# Side-Chain Substitutions in a Minibinder against an Inovirus-Type Gp2 Protein

The target is an Inovirus-type Gp2 protein from Colwelliaceae, or possibly one domain of it.

Target sequence: MSIKPRQWAKQHTSRSNTYEFNGTLWNVKGGNGGLNKRHLARLFQQMDVMLTKYSKVCIIQFDLHMLEYSENNQMMPIFKRRLFGQISSKYKIPENDIAYFWCREYEKGKGQHYHWAVVVDGKKVRSGYPINELVRSVWESMDGTVHFRQYHNLTRTSFTKQSNAMDHLSYLAKVRTKGYAGVKVKSFSSSKIQYPDGDIDYKKGLYAECTGG

Starting binder sequence: NELREAFRKVREKYSKQMRELYKQYKKSGDDEEKKKLLQEAEIAFRKFQNSRRKILKRFRKAQ

Folding the sequences together gives this model.
């Protein structure tokens, strides 16, 4: 009896280099293997929340490399808790006001690693470099190594800067290697920060039209 | 709800404008035309985001 891919996985995948969210057509890194539509929708939704709450945001991206393979993601909640504690202490940003994304990747020969992004109030954080230092301190104390990517400073109204940043972030929605991570091991995680107007039914109507699925 | 429908109409208008600008941008072989199209997209985006913020503020107050 052969195992076959689930048919719904194709329905949740897009190879397009464009993604429409809330009326705007955004560039994304589609192509080989495609992007998971649900993960892509979460990326855009959480960025939209942050840019609704703040006129400026700072996005810090980095890759966490594991010393040893792990069948689970247990190190991610620990890393998140420690990092967010240090960001909160340094910048006086409540931990539940920090948006984040990560995706799990495993490649034979390279090992297990996580692509990460954190998003914070850009009026309080003007440069990603001090947060890079916090990331390094926390992750190396957990016996890992880190690779830093360029940070992004965005304003609510700059289409070009937002487009460039979202293009880079779309990589976290890639489908490659996600289907092998095991049935119970999630390959993507994100913050679930609510819009400032919280209890309004517009979540059901306004951005549900924009999520793609 | 009246505010929800108003926003949908604003978004539809904006979306058609942005798709048209995107199509012209892709077809263009002229760097100056591309700059103008991107500038038009920036303006349209800003206007839409400002309109959206106003509508969402009114929606929030109606709670």
């Amino acid at each position: 009896m052969s195992i076959k891919p689930r048919q719904w996985a194709k329905q949740h995948t897009s190879r397009s280099n464009t993604y429409e969210f809330n009326g705007t057509l955004w560039n994304v890194k589609g192509g080989n293997g495609g992007l998971n539509k649900r993960h892509l929708a979460r990326l855009f939704q959480q960025m939209d929340v942050m840019l609704t709450k703040y006129s400026k945001v700072c996005i810090i991206q980095f890759d966490l490399h594991m010393l040893e393979y792990s069948e689970n993601n247990q190190m991610m909640p620990i890393f998140k808790r420690r990092l967010f504690g240090q960001i909160s202490s340094k910048y006086k940003i409540p931990e539940n006001d920090i948006a984040y994304f990560w995706c799990r990747e495993y490649e034979k020969g390279k090992g297990q690693h996580y692509h990460w992004a954190v998003v914070v109030d850009g009026k309080k954080v003007r440069s990603g470099y001090p947060i890079n230092e916090l990331v390094r301190s926390v992750w190396e104390s957990m016996d890992g190594t880190v690779h830093f990517r360029q940070y992004h400073n965005l304003t609510r109204t700059s289409f070009t800067k937002q487009s460039n940043a979202m293009d880079h972030l779309s990589y976290l929605a890639k489908v490659r290697t996600k289907g092998y991570a095991g049935v119970k091991v999630k390959s993507f995680s994100s913050s679930k920060i609510q819009y400032p107007d919280g209890d309004i039914d517009y979540k059901k109507g306004l951005y549900a039209e924009c999520t793609g699925g | 709800n009246e505010l929800r429908e108003a926003f949908r109409k604003v978004r539809e208008k904006y979306s058609k404008q942005m798709r048209e600008l995107y199509k012209q941008y892709k077809k263009s072989g002229d760097d100056e035309e591309k700059k103008k199209l991107l500038q038009e997209a920036e303006i349209a985006f800003r206007k839409f985001q400002n309109s959206r913020r106003k509508i969402l503020k009114r929606f929030r107050k109606a709670q």

All structures and binding effects described here are computed predictions, not experimental findings.

## 1. R4A+R11F+R52F

Carrying R4A+R11F+R52F, the binder is predicted to be severely impaired relative to the starting sequence, which remains the working design. In the binder's first helix, Arg4 has no stable contact, but Arg11 hydrogen-bonds to target Asn22 and the Leu206 backbone and forms a salt bridge with Glu209. In its second helix, Arg52 pairs with target Asp48. Phenylalanine can supply neither charge nor hydrogen bonds, which may explain why the mutant cannot be placed reliably.

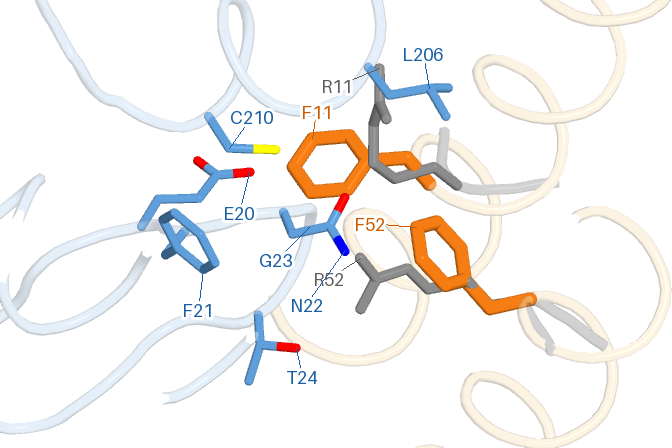
R11F and R52F superposed on the earlier pose near target Asn22, Gly23 and Leu206, with old side chains gray, new ones orange and target residues blue. Throughout, dashed lines are the polar contacts of just the one model drawn; the description keeps to bonds found in a majority of the models.

## 2. R4E+R53N+Q63D

The R4E+R53N+Q63D mutant is predicted to bind far less strongly than the working design. Binder Arg53, in the second helix, lies against target Arg156 despite their like charges, while Arg4 and the terminal Gln63 lack lasting contacts. Asparagine should relieve the repulsion but offers less surface, and the other substitutions add negative charge. No dependable complex emerges to separate these effects.

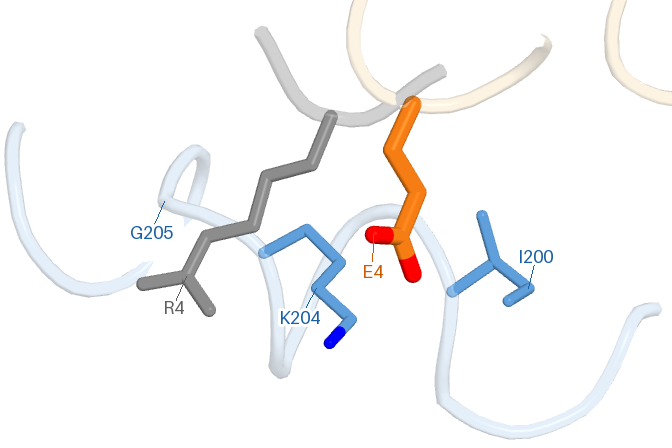
R4E shown with target Ile200, Lys204 and Gly205.

## 3. F7I+F48T

With F7I+F48T, predicted engagement with the target fades sharply, and the binding mode becomes uncertain. Binder Phe7, in the first helix, rests against target Leu206, whereas Phe48, in the second, only grazes Asn22. Replacing both rings with smaller, β-branched side chains could weaken either the interface or the helices themselves.

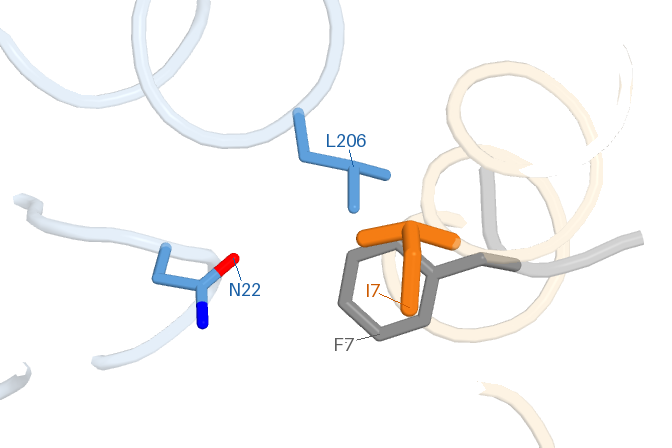
F7I overlaid on the earlier pose beside target Asn22 and Leu206.

## 4. R8Y+R11K+R19G

The binder with R8Y+R11K+R19G is a much weaker predicted hit than the working design, with no well-defined placement. In its first helix, Arg8 is marginal to the interface, and Arg19 forms a salt bridge with target Glu20. Glycine removes that pairing and tends to destabilize helices. Lysine keeps the charge at position 11 but may not reproduce arginine's branched hydrogen bonding.

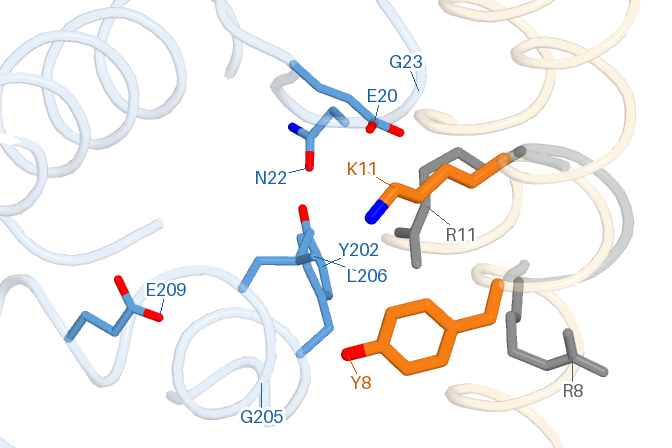
R11K and R8Y shown with target Asn22, Gly23, Leu206 and Glu209.

## 5. F7I+R19I

The binder bearing F7I+R19I is expected to engage the target far less tightly than the working design does. Isoleucine replaces both the ring that meets target Leu206 and the charge that pairs with target Glu20, and no convincing arrangement results. This second loss involving F7I casts suspicion on it, although it again has a partner that could be responsible.

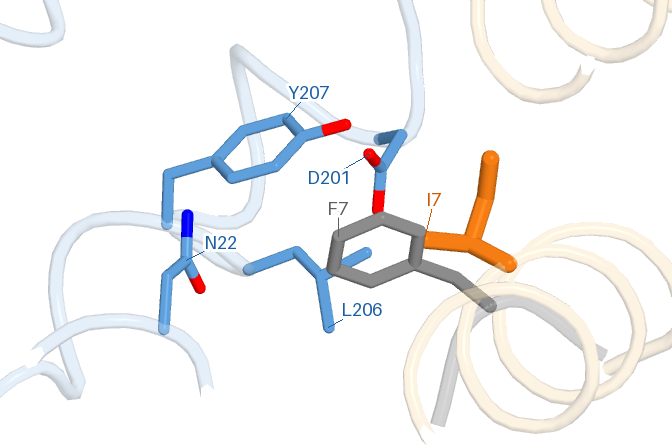
F7I shown with target Asn22, Asp201, Leu206 and Tyr207.

## 6. F45V+R60M

Predicted binding with F45V+R60M worsens greatly, leaving the complex unresolved. Binder Phe45, midway along the second helix, covers a broad target patch comprising Thr24, Trp26, Thr157 to Phe159, and Gln162. Valine is probably too small to fill this space. Methionine also removes the charge of binder Arg60, which lies against target Asp197, so the loss cannot be assigned to valine alone.

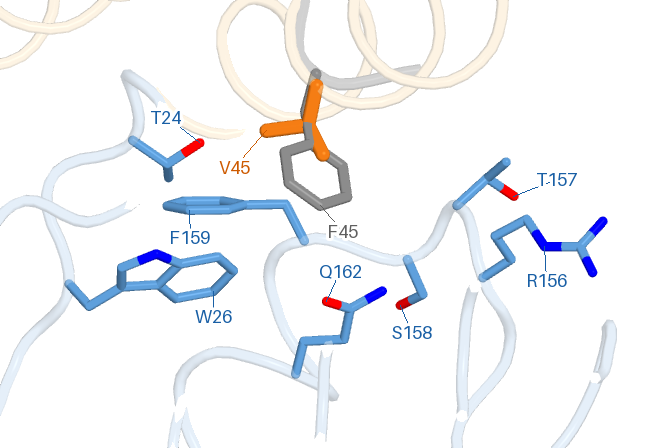
F45V superposed on the earlier pose among target Thr24, Trp26, Thr157, Phe159 and Gln162.

## 7. R19D+R46M+F59G

Carrying R19D+R46M+F59G, the binder is heavily impaired in predicted binding and finds no reliable orientation. Aspartate puts a negative charge where binder Arg19 pairs with target Glu20, inviting repulsion. In the second helix, glycine removes the Phe59 ring from target Ile200, and methionine replaces the Arg46 that touches target Thr157. The charge reversal and the missing ring are both plausible causes.

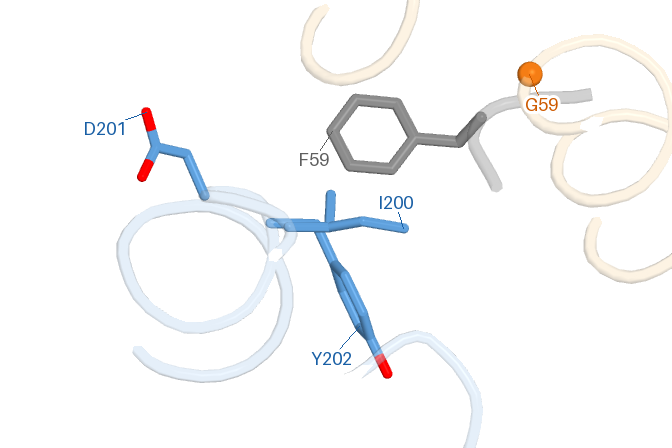
F59G overlaid on the earlier pose near target Ile200, Asp201 and Tyr202.

## 8. R4S+R53D

The R4S+R53D mutant is modelled as binding much less strongly than the working design. Binder Arg4 has no persistent contact to lose, and Asp53 might be expected to attract target Arg156, yet no credible complex forms. The contacts do not settle why, though Asp53, like Asn53 before it, may be too short to lie along the target arginine.

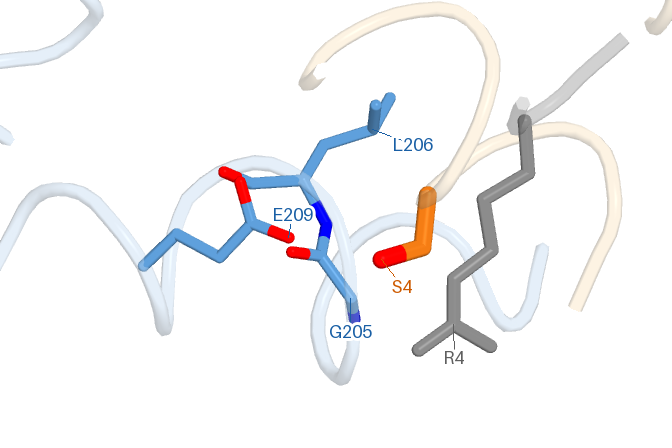
R4S superposed on the earlier pose near target Gly205, Leu206 and Glu209.

## 9. M18Q+R19K+R53M

With M18Q+R19K+R53M, predicted engagement with the target intensifies, and this mutant becomes the working design. In the binder's first helix, Met18 had touched target Phe159; Gln18 instead lies against the strand residues Thr24 and Leu25 and hydrogen-bonds to the Leu25 backbone. Binder Lys19 preserves the salt bridge to Glu20 and also reaches Leu25. Binder Met53 keeps the contact with Arg156 without the opposing positive charge, suggesting that a long, neutral side chain suits this site.

Elsewhere, binder Phe7 meets target Ile200, and binder Tyr22 and Gln49 gain hydrogen bonds to target Asn27 and the Arg156 backbone, respectively. Binder Tyr14 loses contact with target Gly23, and Ser15 its bond to target Glu20. No single substitution can be credited with the gain.

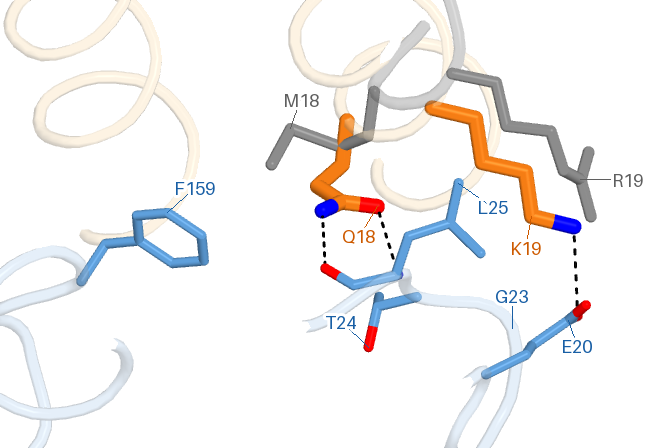
M18Q and R19K shown with target Glu20, Thr24, Leu25 and Phe159.

## 10. R8M+Y22G

The binder with R8M+Y22G is a far weaker predicted hit than the new working design. Binder position 8 makes no sustained contact as either residue. Tyr22, further along the first helix, hydrogen-bonds to target Thr18 and Asn27 and rests on Leu25, all of which glycine forfeits. Binder Phe7 and Arg11 also lose their interactions with target Asp201, and Gln18 its contact with Thr24. Removal of the tyrosine is the likelier cause.

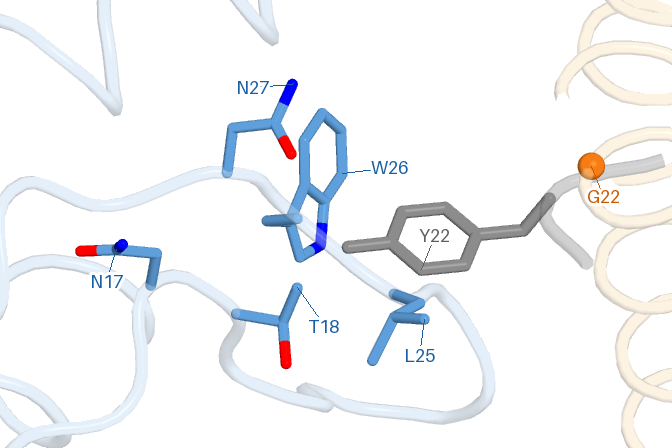
Y22G shown with target Thr18, Leu25 and Asn27.

## 11. E42Q+Q49M+R52M

The binder bearing E42Q+Q49M+R52M is predicted to engage much less tightly than the working design, with no trustworthy placement. In its second helix, Glu42 hydrogen-bonds to the backbone of target Phe159 and Thr160 and to the Thr160 side chain. A carboxylate suits such a cluster of donors, and glutamine may imitate it poorly. The methionines also cannot replace Gln49's bond to target Arg156 or Arg52's polar interactions, now with target Thr52 and Asp201.

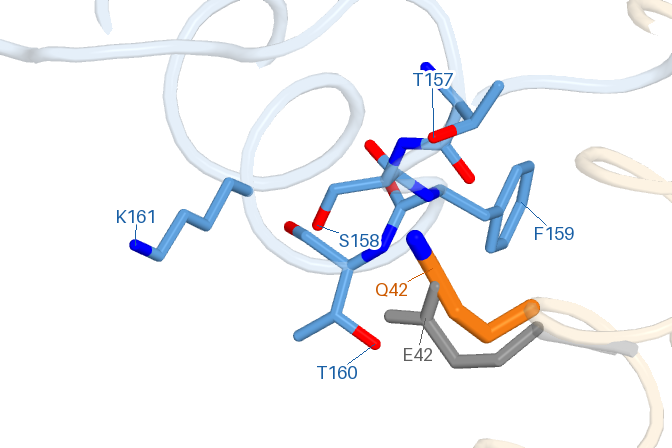
E42Q overlaid on the earlier pose beside target Ser158, Phe159 and Thr160.

## 12. E42Y+R46Q+N50L

Predicted binding with E42Y+R46Q+N50L worsens markedly, and the binder's position is again uncertain. Binder Arg46 lies against target Thr157, which Asn50 only brushes. Tyr42 seems the more disruptive substitution, since it puts a bulky, uncharged ring where glutamate accepts hydrogen bonds from target Phe159 and Thr160, but its effect is not isolated.

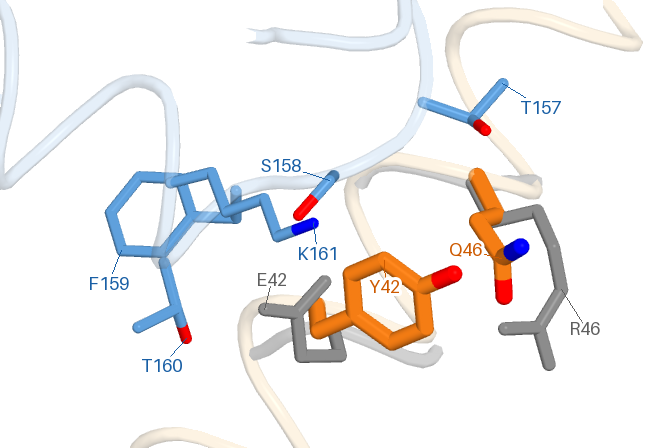
E42Y and R46Q superposed on the earlier pose near target Thr157, Phe159 and Thr160.

## 13. R4K+Y14E+K19W

Carrying R4K+Y14E+K19W, the binder is predicted to be greatly impaired relative to the working design. Its Arg4 now touches target Ile200 and hydrogen-bonds to the Asp199 backbone, whereas Lys4 merely rests against Asp201. Glu14 loses the tyrosine's contact with target Thr24, and Trp19 retains Leu25 but cannot pair with Glu20.

Binder Arg11 also loses its salt bridge, and Gln18 its backbone bond and Thr24 contact. New interactions from binder Ser15 to target Thr24 and from binder Tyr22 to target Phe159 apparently do not compensate.

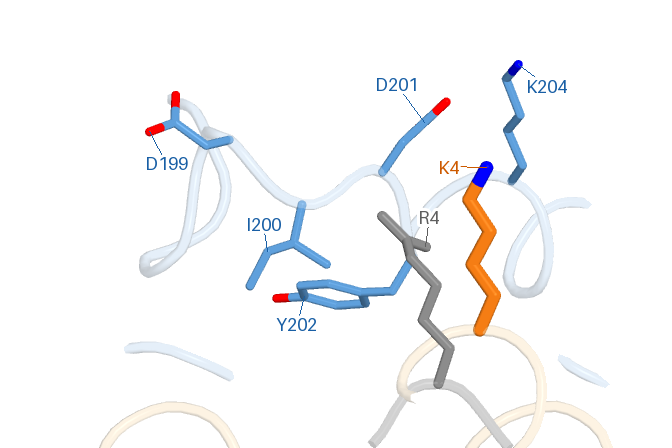
R4K shown with target Asp199, Ile200 and Asp201.

## 14. L3Y+F45W

The L3Y+F45W mutant is predicted to bind more strongly than the working design and replaces it. Near the binder's N-terminus, Tyr3 reaches target Ile200, where leucine had no stable contact. Binder Trp45 keeps the contacts with target Trp26 and Thr157 to Phe159, gives up Gln162, and hydrogen-bonds to the Arg156 backbone as binder Gln49 loses its own bond there. The indole thus combines a broad aromatic face with a donor that phenylalanine lacks. Either substitution, or both, may account for the improvement.

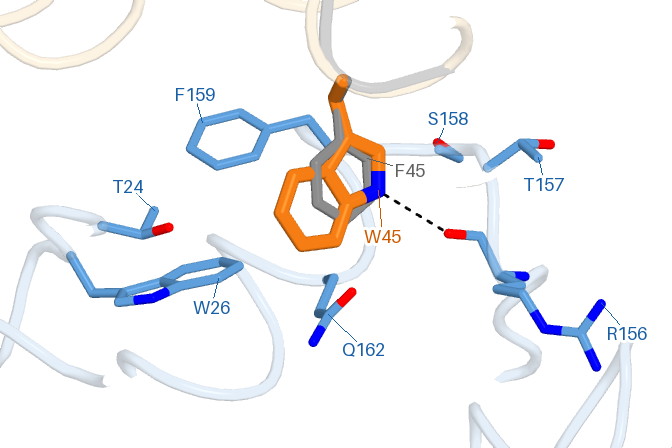
F45W shown with target Trp26, Arg156, Thr157, Ser158 and Phe159.

## 15. F7M+Q18R

With F7M+Q18R, modelled engagement fades steeply relative to the updated working design. Binder Met7 loses the ring's contacts with target Ile200 and Asp201. Arg18 touches target Phe159, abandoning Thr24 and the Leu25 backbone bond. Binder Arg4 trades its Asp199 backbone bond for a salt bridge with Asp201, and Met53 gains contact with target Thr52, but binder Arg11 and Lys19 lose their salt bridges. The first helix appears less well seated overall.

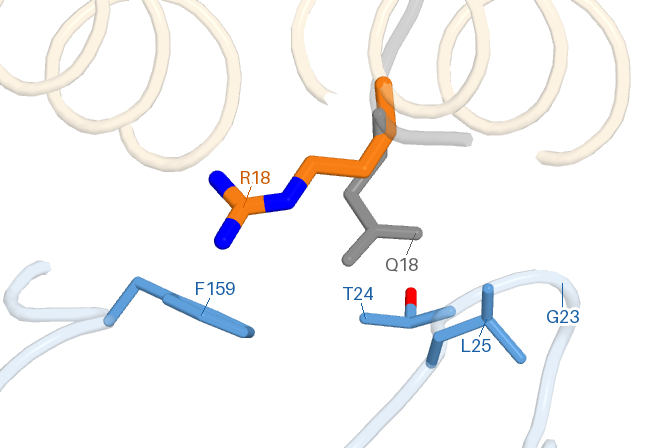
Q18R shown with target Thr24, Leu25 and Phe159.

## 16. E42R+F59L+R60Y

The binder with E42R+F59L+R60Y is a much weaker predicted hit than the working design and has no secure binding mode. Arg42 presents donors to a target loop that appears to require an acceptor. At the end of the binder's second helix, leucine reduces the surface that Phe59 offers to target Asp197 and Ile200, while tyrosine cannot maintain Arg60's salt bridge with Asp197. Each substitution could contribute.

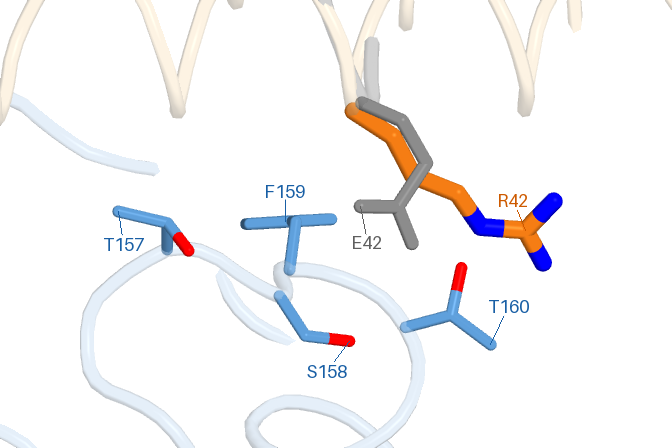
E42R overlaid on the earlier pose beside target Thr157, Phe159 and Thr160.

## Requirements of the target surface

The best design carries L3Y+M18Q+R19K+F45W+R53M. It is predicted to bind far better than the starting sequence, with a confidently modelled interface.

Final binder sequence: NEYREAFRKVREKYSKQQKELYKQYKKSGDDEEKKKLLQEAEIAWRKFQNSRMKILKRFRKAQ

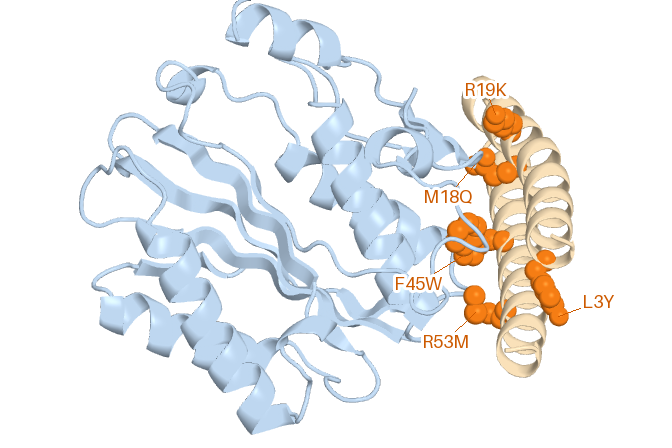
The final complex, with the target pale blue, the binder pale orange and side chains that differ from the start shown as orange spheres.

Because every mutant combines substitutions, the preferences at individual positions remain inferences. Along the target strands, the predictions favor a binder with glutamine at position 18 to bond to the Leu25 backbone, a positive residue at 19 to pair with Glu20, and tyrosine at 22 to reach Thr18 and Asn27.

Around target Arg156 to Thr160, they favor glutamate at binder position 42, a large aromatic at 45, preferably tryptophan, and a long, neutral side chain such as methionine at 53. At the acidic target loop from Asp197 to Asp201, they favor aromatic binder residues at 3, 7 and 59 against Ile200, with arginines at 4, 11, 52 and 60 supplying salt bridges.

The predictions argue against shrinking the interfacial rings, introducing glycine into the helices, replacing binder Glu42, placing short polar residues at position 53, or removing the positive charges that face the target's carboxylates.